The starting design was an 82-residue minibinder set against a 16S rRNA (cytosine(1402)-N(4))-methyltransferase from Chlamydiia.

Target sequence: MKHIPVMLSESLEIFKGQNLKTFFDGTLGAAGFAKALLEDHPEIETYVGCDRDEKALALARENLKGFEGKVTFVHANFSDLKEELKMRGIEKIDGFFLTWEYHRCS

Starting design: GARLNIDNMMELLPLFEEFEARIEREPGPEVSVSFAFVIKGDDDDDEVSPETMARNRRRFRRRLERAAERAERARREARRRQ

This is the structural model for those sequences.
């Protein structure tokens, strides 16, 4: 049985027409969504992506080459991000994205 | 539209944690669920009012519930094949 995705295009469509200067991605993963959003929204000045998994962040850094000037990578759970963002002077966001993957096959 | 400050965004994240707990309780095949949200502030100030936050929390919860229902249906379909 394959993954049962919520379509990536549906998530991207929610942001069409929005002016996204500062964006928060609480579950960055390998940054498939982040890359697509950054490509669709050149106005993004700051993309904050966090993930608890350092291996995911390593893949994300590779996947987001070309966008390094816009992306802040945070090794944290999204629930801990408040302190990290305030420390970086990020007080407001224009949108956020959260995804969840469940993968315990029975 | 108006921007959401980080403190107000953090007030919505516990609802996502409830969603994660709900979905993790069910055994089944791998599932990928994505949720995207644009949050609008009040027109008259840079901060989101308590009333707007309450409305945002209800809308966010409703969207999470719909996503959970989709995931649960997909898991039932997968289990039927086992």
């Amino acid at each position: 049985m394959k993954h049962i995705p919520v379509m990536l295009s549906e998530s991207l469509e929610i942001f069409k027409g929005q002016n996204l200067k500062t964006f928060f991605d609480g579950t960055l993963g390998a940054a498939g969504f982040a890359k697509a959003l950054l490509e669709d929204h050149p106005e993004i000045e700051t993309y904050v992506g966090c993930d608890r998994d350092e291996k995911a962040l390593a893949l994300a850094r590779e996947n987001l080459k070309g966008f390094e000037g816009k992306v802040t990578f945070v090794h944290a759970n999204f629930s801990d991000l408040k302190e990290e963002l305030k420390m970086r002077g990020i007080e407001k966001i224009d949108g956020f994205f959260l995804t969840w993957e469940y993968h315990r096959c029975s | 539209g108006a921007r959401l400050n980080i403190d107000n965004m953090m007030e919505l994240l516990p609802l996502f944690e409830e969603f994660e707990a709900r979905i993790e309780r069910e055994p089944g095949p791998e599932v990928s669920v994505s949720f995207a949200f644009v949050i609008k502030g009040d027109d008259d100030d840079d901060e989101v009012s308590p009333e707007t936050m309450a409305r945002n929390r209800r809308r966010f919860r409703r969207r999470l519930e719909r996503a959970a229902e989709r995931a649960e249906r997909a898991r039932r379909e997968a289990r039927r094949r086992q």

All structures and binding outcomes described here came from a model, and none was measured.

The binder's strand, residues 31 to 37, paired through its backbone with target residues Ile4 and Val6 on one side and Phe96 to Tyr102 on the other. Its first helix lay across a largely hydrophobic target surface that included Phe78, Ile93, Phe96 and Trp100. Each mutant was made from, and compared with, the working design, the best up to that point.

The first mutant, Glu30 to Pro, ranked higher in the prediction. In the loop before the binder's strand, glutamate had rested against target His3 and His103. Proline touched target Met1 and His3 and added a backbone hydrogen bond with target Ile4. Its ring restricts the backbone, which may have readied the loop to extend the strand pairing. This mutant became the working design.

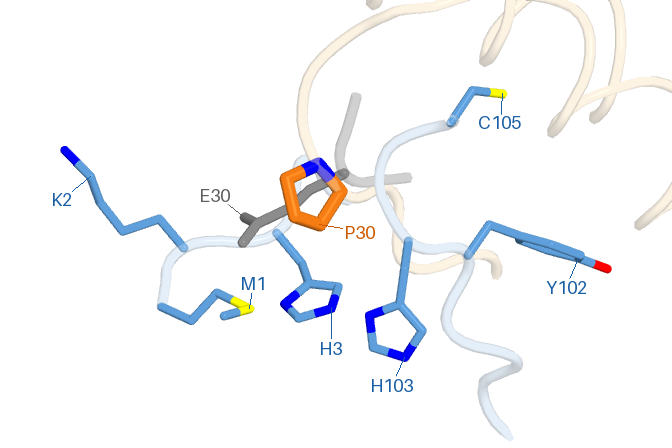
Glu30 to Pro near target Met1, His3 and His103, with the old side chain gray, the new one orange and target residues blue. Here and below, any dashes link polar atoms that lie close in one sampled model; the text goes by what most predictions agree on, which may be fewer bonds.

Glu26 to Ser with Arg75 to Ile came out behind. Loop residue 26, previously without a steady partner, made a backbone hydrogen bond to target Tyr102. In the second helix, Ile75 packed against that tyrosine, which arginine had only grazed. The pose shifted, however, and binder Phe19 lost the same ring, so the new contacts may merely have replaced old ones.

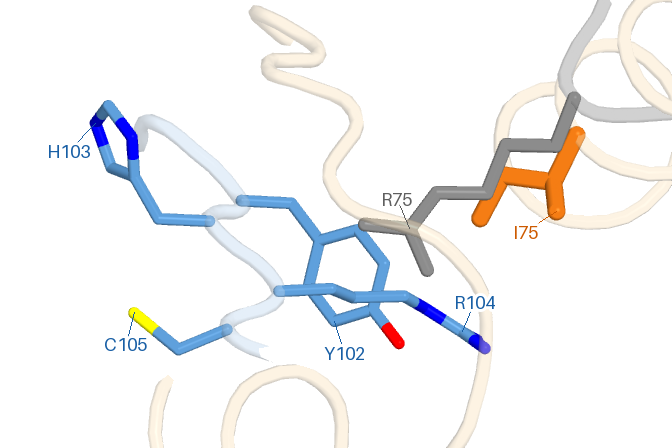
Arg75 to Ile beside target Tyr102, His103, Arg104 and Cys105.

With Gly1 to Arg, the binder was less likely to bind, by the model. The terminal glycine had no lasting contact, whereas arginine formed a salt bridge with target Asp94. An exposed ion pair on a mobile chain end is often worth little, and binder Ile6 and Ile23 meanwhile lost their packing against target Ile93 and Tyr102, respectively.

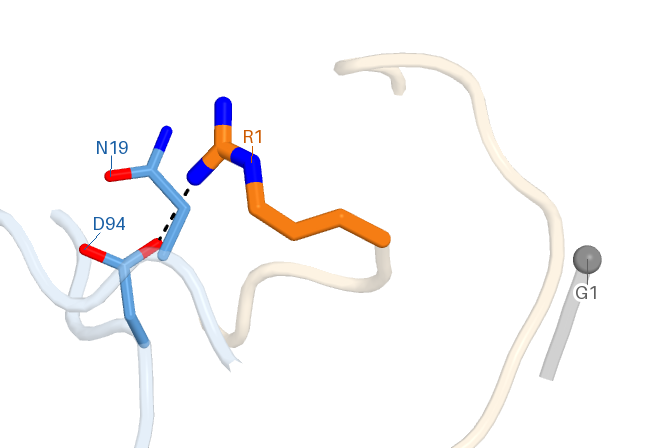
Gly1 to Arg near target Asn19 and Asp94, with the old binder laid onto the new pose.

Phe37 to His and Asp42 to Asn were together computed to be unfavorable. At the strand's end, histidine still touched target Phe96, but the backbone hydrogen bond to it was gone and the pose moved. Loop residue 42 lost a faint contact with target Lys92. The more polar ring may have suited Phe96 poorly, though neither change was tested alone.

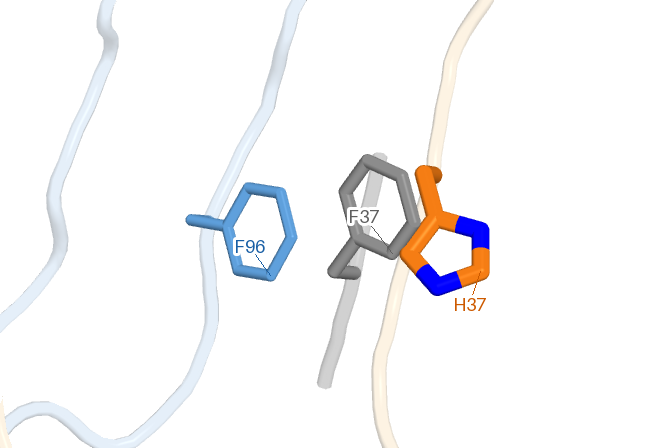
Phe37 to His against target Phe96.

Arg75 to Met ranked lower. Arginine had brushed target Tyr102, His103 and Arg104, while methionine found no steady partner, and binder Phe19 and Glu20 stopped packing on Tyr102. Both hydrophobic replacements at 75 had now fallen behind, although arginine's light contacts hardly explained why.

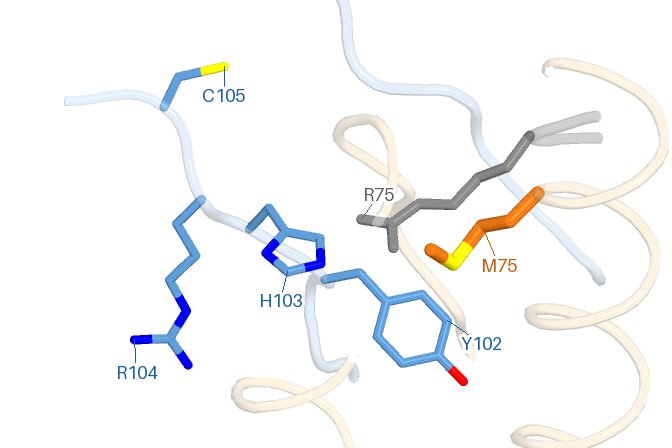
Arg75 to Met near target Tyr102, His103, Arg104 and Cys105.

Arg70 to Glu with Ala71 to Glu was expected to hurt badly. In the second helix, Arg70 had lain against target Met7 and formed a salt bridge with target Glu10, while Ala71 just reached target Val6. The model could not place the mutant reliably, so its contacts were unknown. Repulsion from Glu10 and a charge beside hydrophobic Val6 were both plausible causes.

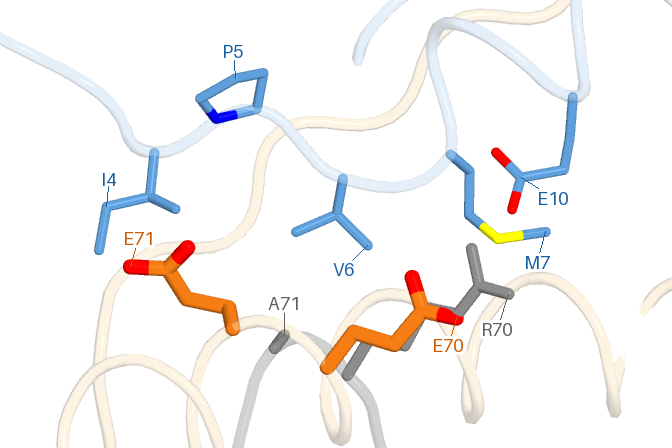
Arg70 to Glu and Ala71 to Glu near target Val6, Met7 and Glu10, with the mutant laid onto the earlier design's pose.

Met10 to Glu with Arg70 to Val came out far behind in the prediction. In the first helix, Glu10 gained a salt bridge with target Lys82 but gave up methionine's packing on target Leu81. Val70 kept neither of arginine's contacts. Two large setbacks now shared the removal of Arg70, suggesting that it mattered, although each involved another change.

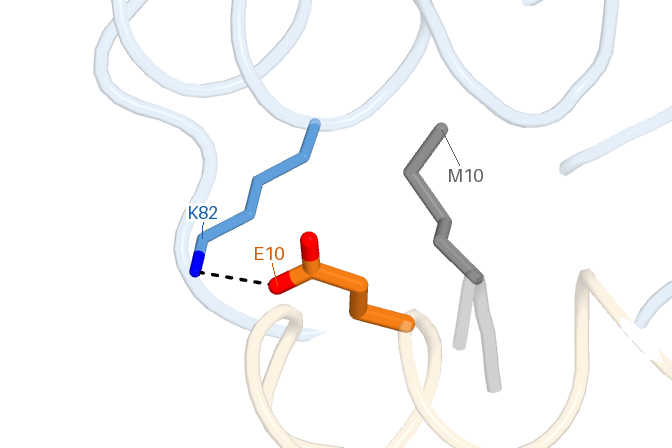
Met10 to Glu beside target Lys82, with the old binder laid onto the new pose.

By the model, Asp7 to Trp made binding less likely. Aspartate in the first helix had formed a salt bridge with target Lys82, and tryptophan could only lie against the lysine. With little else altered, the lost charge pairing was the probable cause.

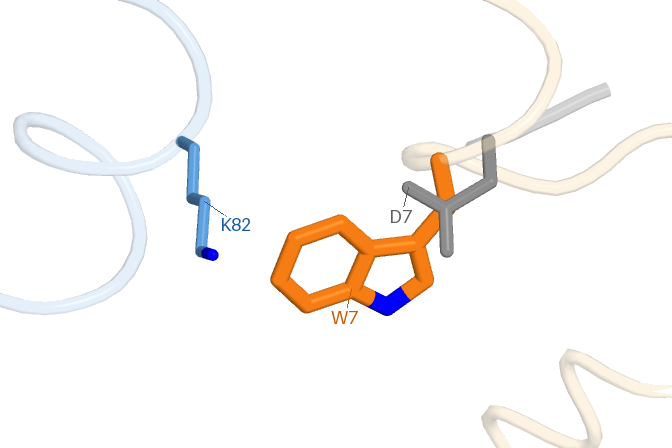
Asp7 to Trp beside target Lys82.

The mutant combining Phe16 to Trp and Ser34 to Ala ranked lower. In the first helix, the larger ring kept target Leu98 and Trp100 and also reached Phe78 and Thr99. Midway along the strand, Ser34 had made backbone hydrogen bonds to target Val6 and Ser11 and nestled against target Leu8 and Phe97. Alanine lost these and touched target Met7 and Thr99 instead. Disturbed strand pairing may have outweighed any benefit from tryptophan.

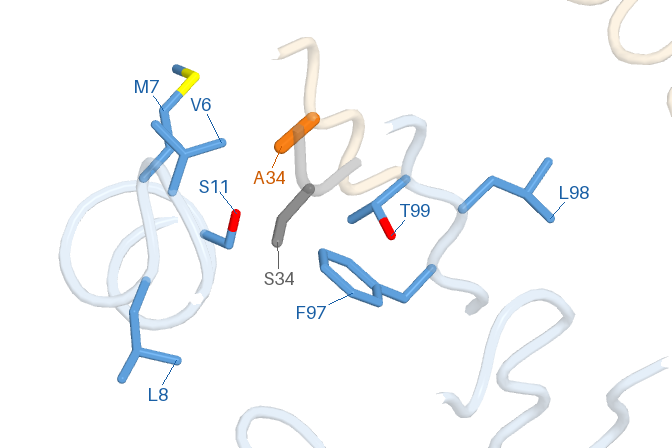
Ser34 to Ala among target Val6, Met7, Leu8, Ser11, Phe97 and Thr99.

Asp7 to Arg with Phe19 to Leu was computed to be strongly unfavorable. Arginine put a positive charge where aspartate had paired with target Lys82, and made no stable contact. Further along the helix, leucine failed to keep phenylalanine's contact with target Tyr102. Either loss could have contributed, and the first echoed the tryptophan mutant at position 7.

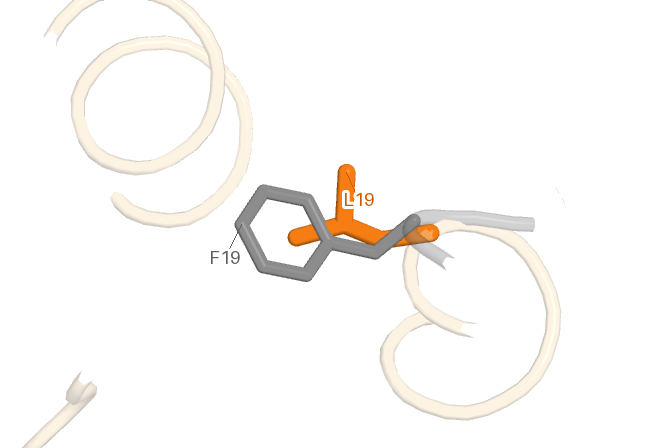
Phe19 to Leu, with the old binder laid onto the new pose and no target residue close enough to draw.

Ala74 to Gln came out behind. This second-helix position exchanged a glancing contact with target Ile4 for one with target Val6. A longer polar side chain had little to offer those hydrophobic residues, but such marginal contacts left the result largely unexplained.

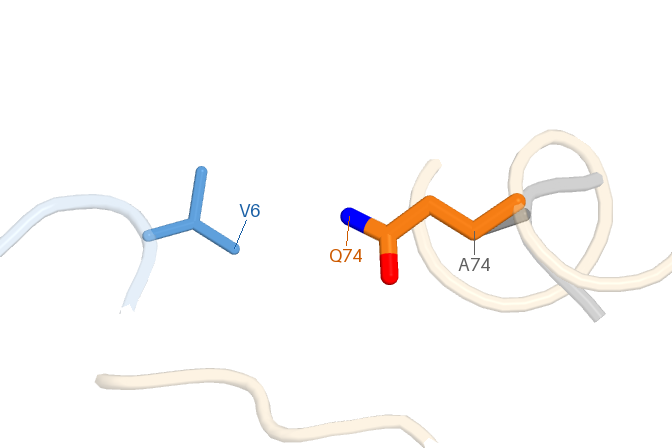
Ala74 to Gln near target Val6, with the old binder laid onto the new pose.

Phe35 to Ile with Ala36 to Gly made the binder more likely to bind, by the model. Ile35 preserved the strand's backbone hydrogen bond with target Leu98. Gly36 gave up alanine's packing on target Ser11 and Phe15 and gained a backbone hydrogen bond to Ser11. Removing the methyl group may have let the strand settle against the target helix, while β-branched isoleucine suits a strand; their effects could not be separated. Binder Phe19 lost target Tyr102 here too, so that loss was a weak explanation for earlier setbacks. Both changes entered the working design.

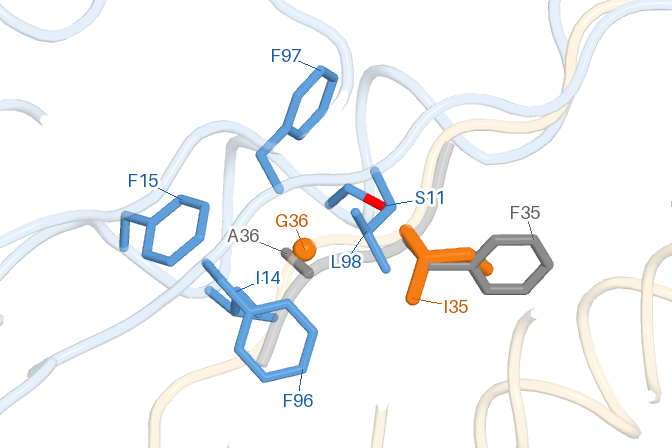
Phe35 to Ile and Ala36 to Gly beside target Ser11, Phe15, Phe97 and Leu98.

Phe16 to Tyr with Ser32 to Arg came out ahead in the prediction. Tyrosine reached the same target residues as tryptophan had, and also hydrogen-bonded to the backbone of target Thr99, presumably through its hydroxyl. Arg32 kept serine's contact with target His3 and its backbone pairing with target Ile4 and Val6, adding packing on target Thr99 and Glu101 and a salt bridge with the latter. Each change supplied a polar interaction while preserving existing contacts, so either may have helped. Both were carried forward.

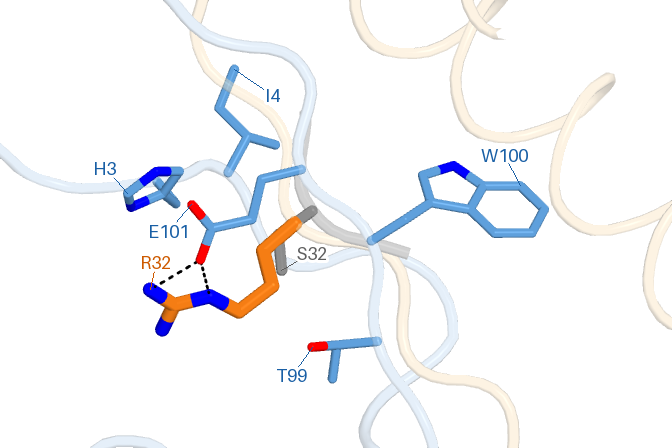
Ser32 to Arg near target His3, Ile4, Thr99 and Glu101.

Gly1 to Arg, this time with Asn8 to Gly, ranked lower. Neither position held a steady target contact before or after, yet binder Tyr16 lost its hold on target Thr99 and Trp100. Glycine tends to destabilize helices and may have loosened the first one, although Arg1 had also been unfavorable alone.

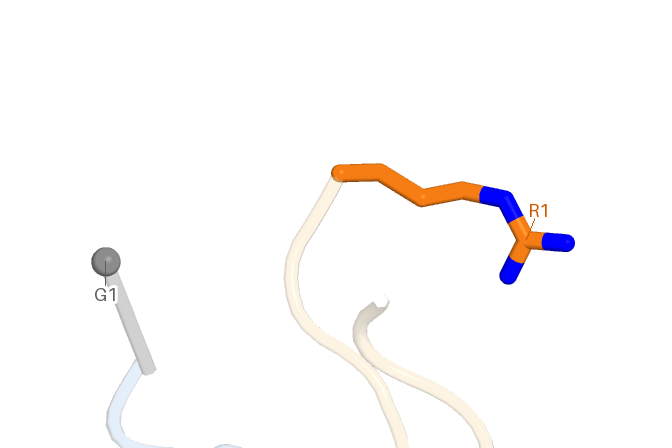
Gly1 to Arg, with the old binder laid onto the new pose and no target residue within drawing range.

Met9 to Leu with Ser34 to Val was expected to hurt considerably. In the first helix, leucine retained methionine's contacts with target Phe24, Ile93 and Phe96. Valine kept target Phe97 but, like alanine, traded target Leu8 and the backbone bonds to Val6 and Ser11 for contacts with Met7 and Thr99. The repeated pattern suggested that serine's small polar side chain helped seat the strand, though neither replacement was made alone.

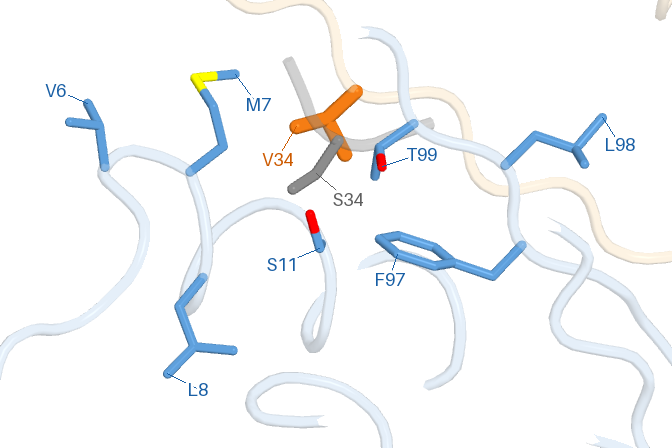
Ser34 to Val among target Val6, Met7, Leu8, Ser11, Phe97 and Thr99.

Asn5 to Thr ranked far lower. Just before the first helix, asparagine had only skimmed target Glu91 and Lys92, whereas threonine packed on Lys92. Along the helix, binder Met10, Tyr16 and Glu17 lost contacts with target Leu81, Thr99 and Phe78, respectively. The change may have altered how the helix began and lay, since the local contacts did not explain so large a drop.

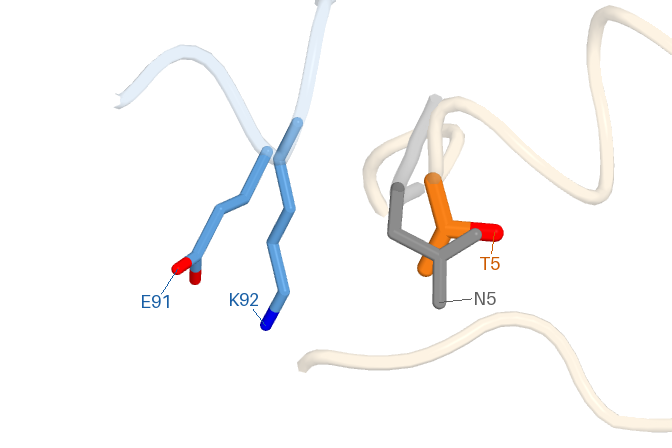
Asn5 to Thr beside target Glu91 and Lys92.

The best design overall carried Phe16 to Tyr, Glu30 to Pro, Ser32 to Arg, Phe35 to Ile and Ala36 to Gly. It ranked far above the start, with a confidently predicted interface.

Final design: GARLNIDNMMELLPLYEEFEARIEREPGPPVRVSIGFVIKGDDDDDEVSPETMARNRRRFRRRLERAAERAERARREARRRQ

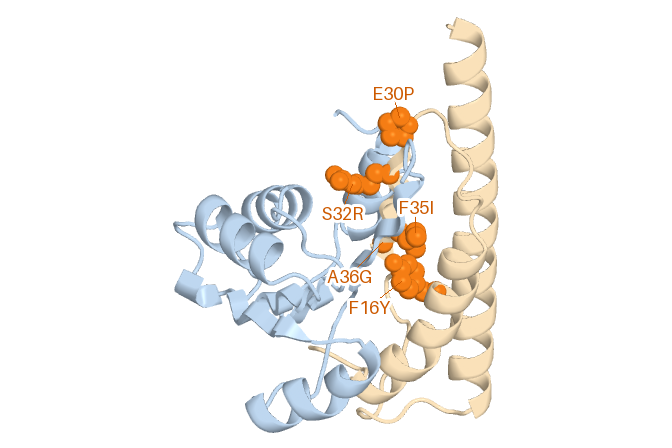
The final complex, with the target pale blue, the binder pale orange and the side chains that differ from the start as orange spheres.

For this target, the predictions favored a binder strand with intact backbone pairing on both edges: proline at 30 leading into it, serine at 34 and an aromatic ring at 37 against target Phe96. They favored isoleucine at 35 together with glycine at 36, and arginine at 32, reaching target Glu101, together with tyrosine at 16, reaching the target's Thr99 backbone. Binder Ile6, Met9, Met10, Leu13 and Phe19 supplied hydrophobic cover for the target surface around Phe78, Leu81, Ile93, Phe96 and Trp100. The preferred charges were an acid at 7 for target Lys82 and arginine at 70 for target Glu10.

The predictions argued against removing those charges or replacing Ser34, although most of that evidence came from paired changes. They also disfavored arginine at 1, threonine at 5, glutamine at 74 and hydrophobic replacements at 75, even where these gained a contact at the edge of the interface.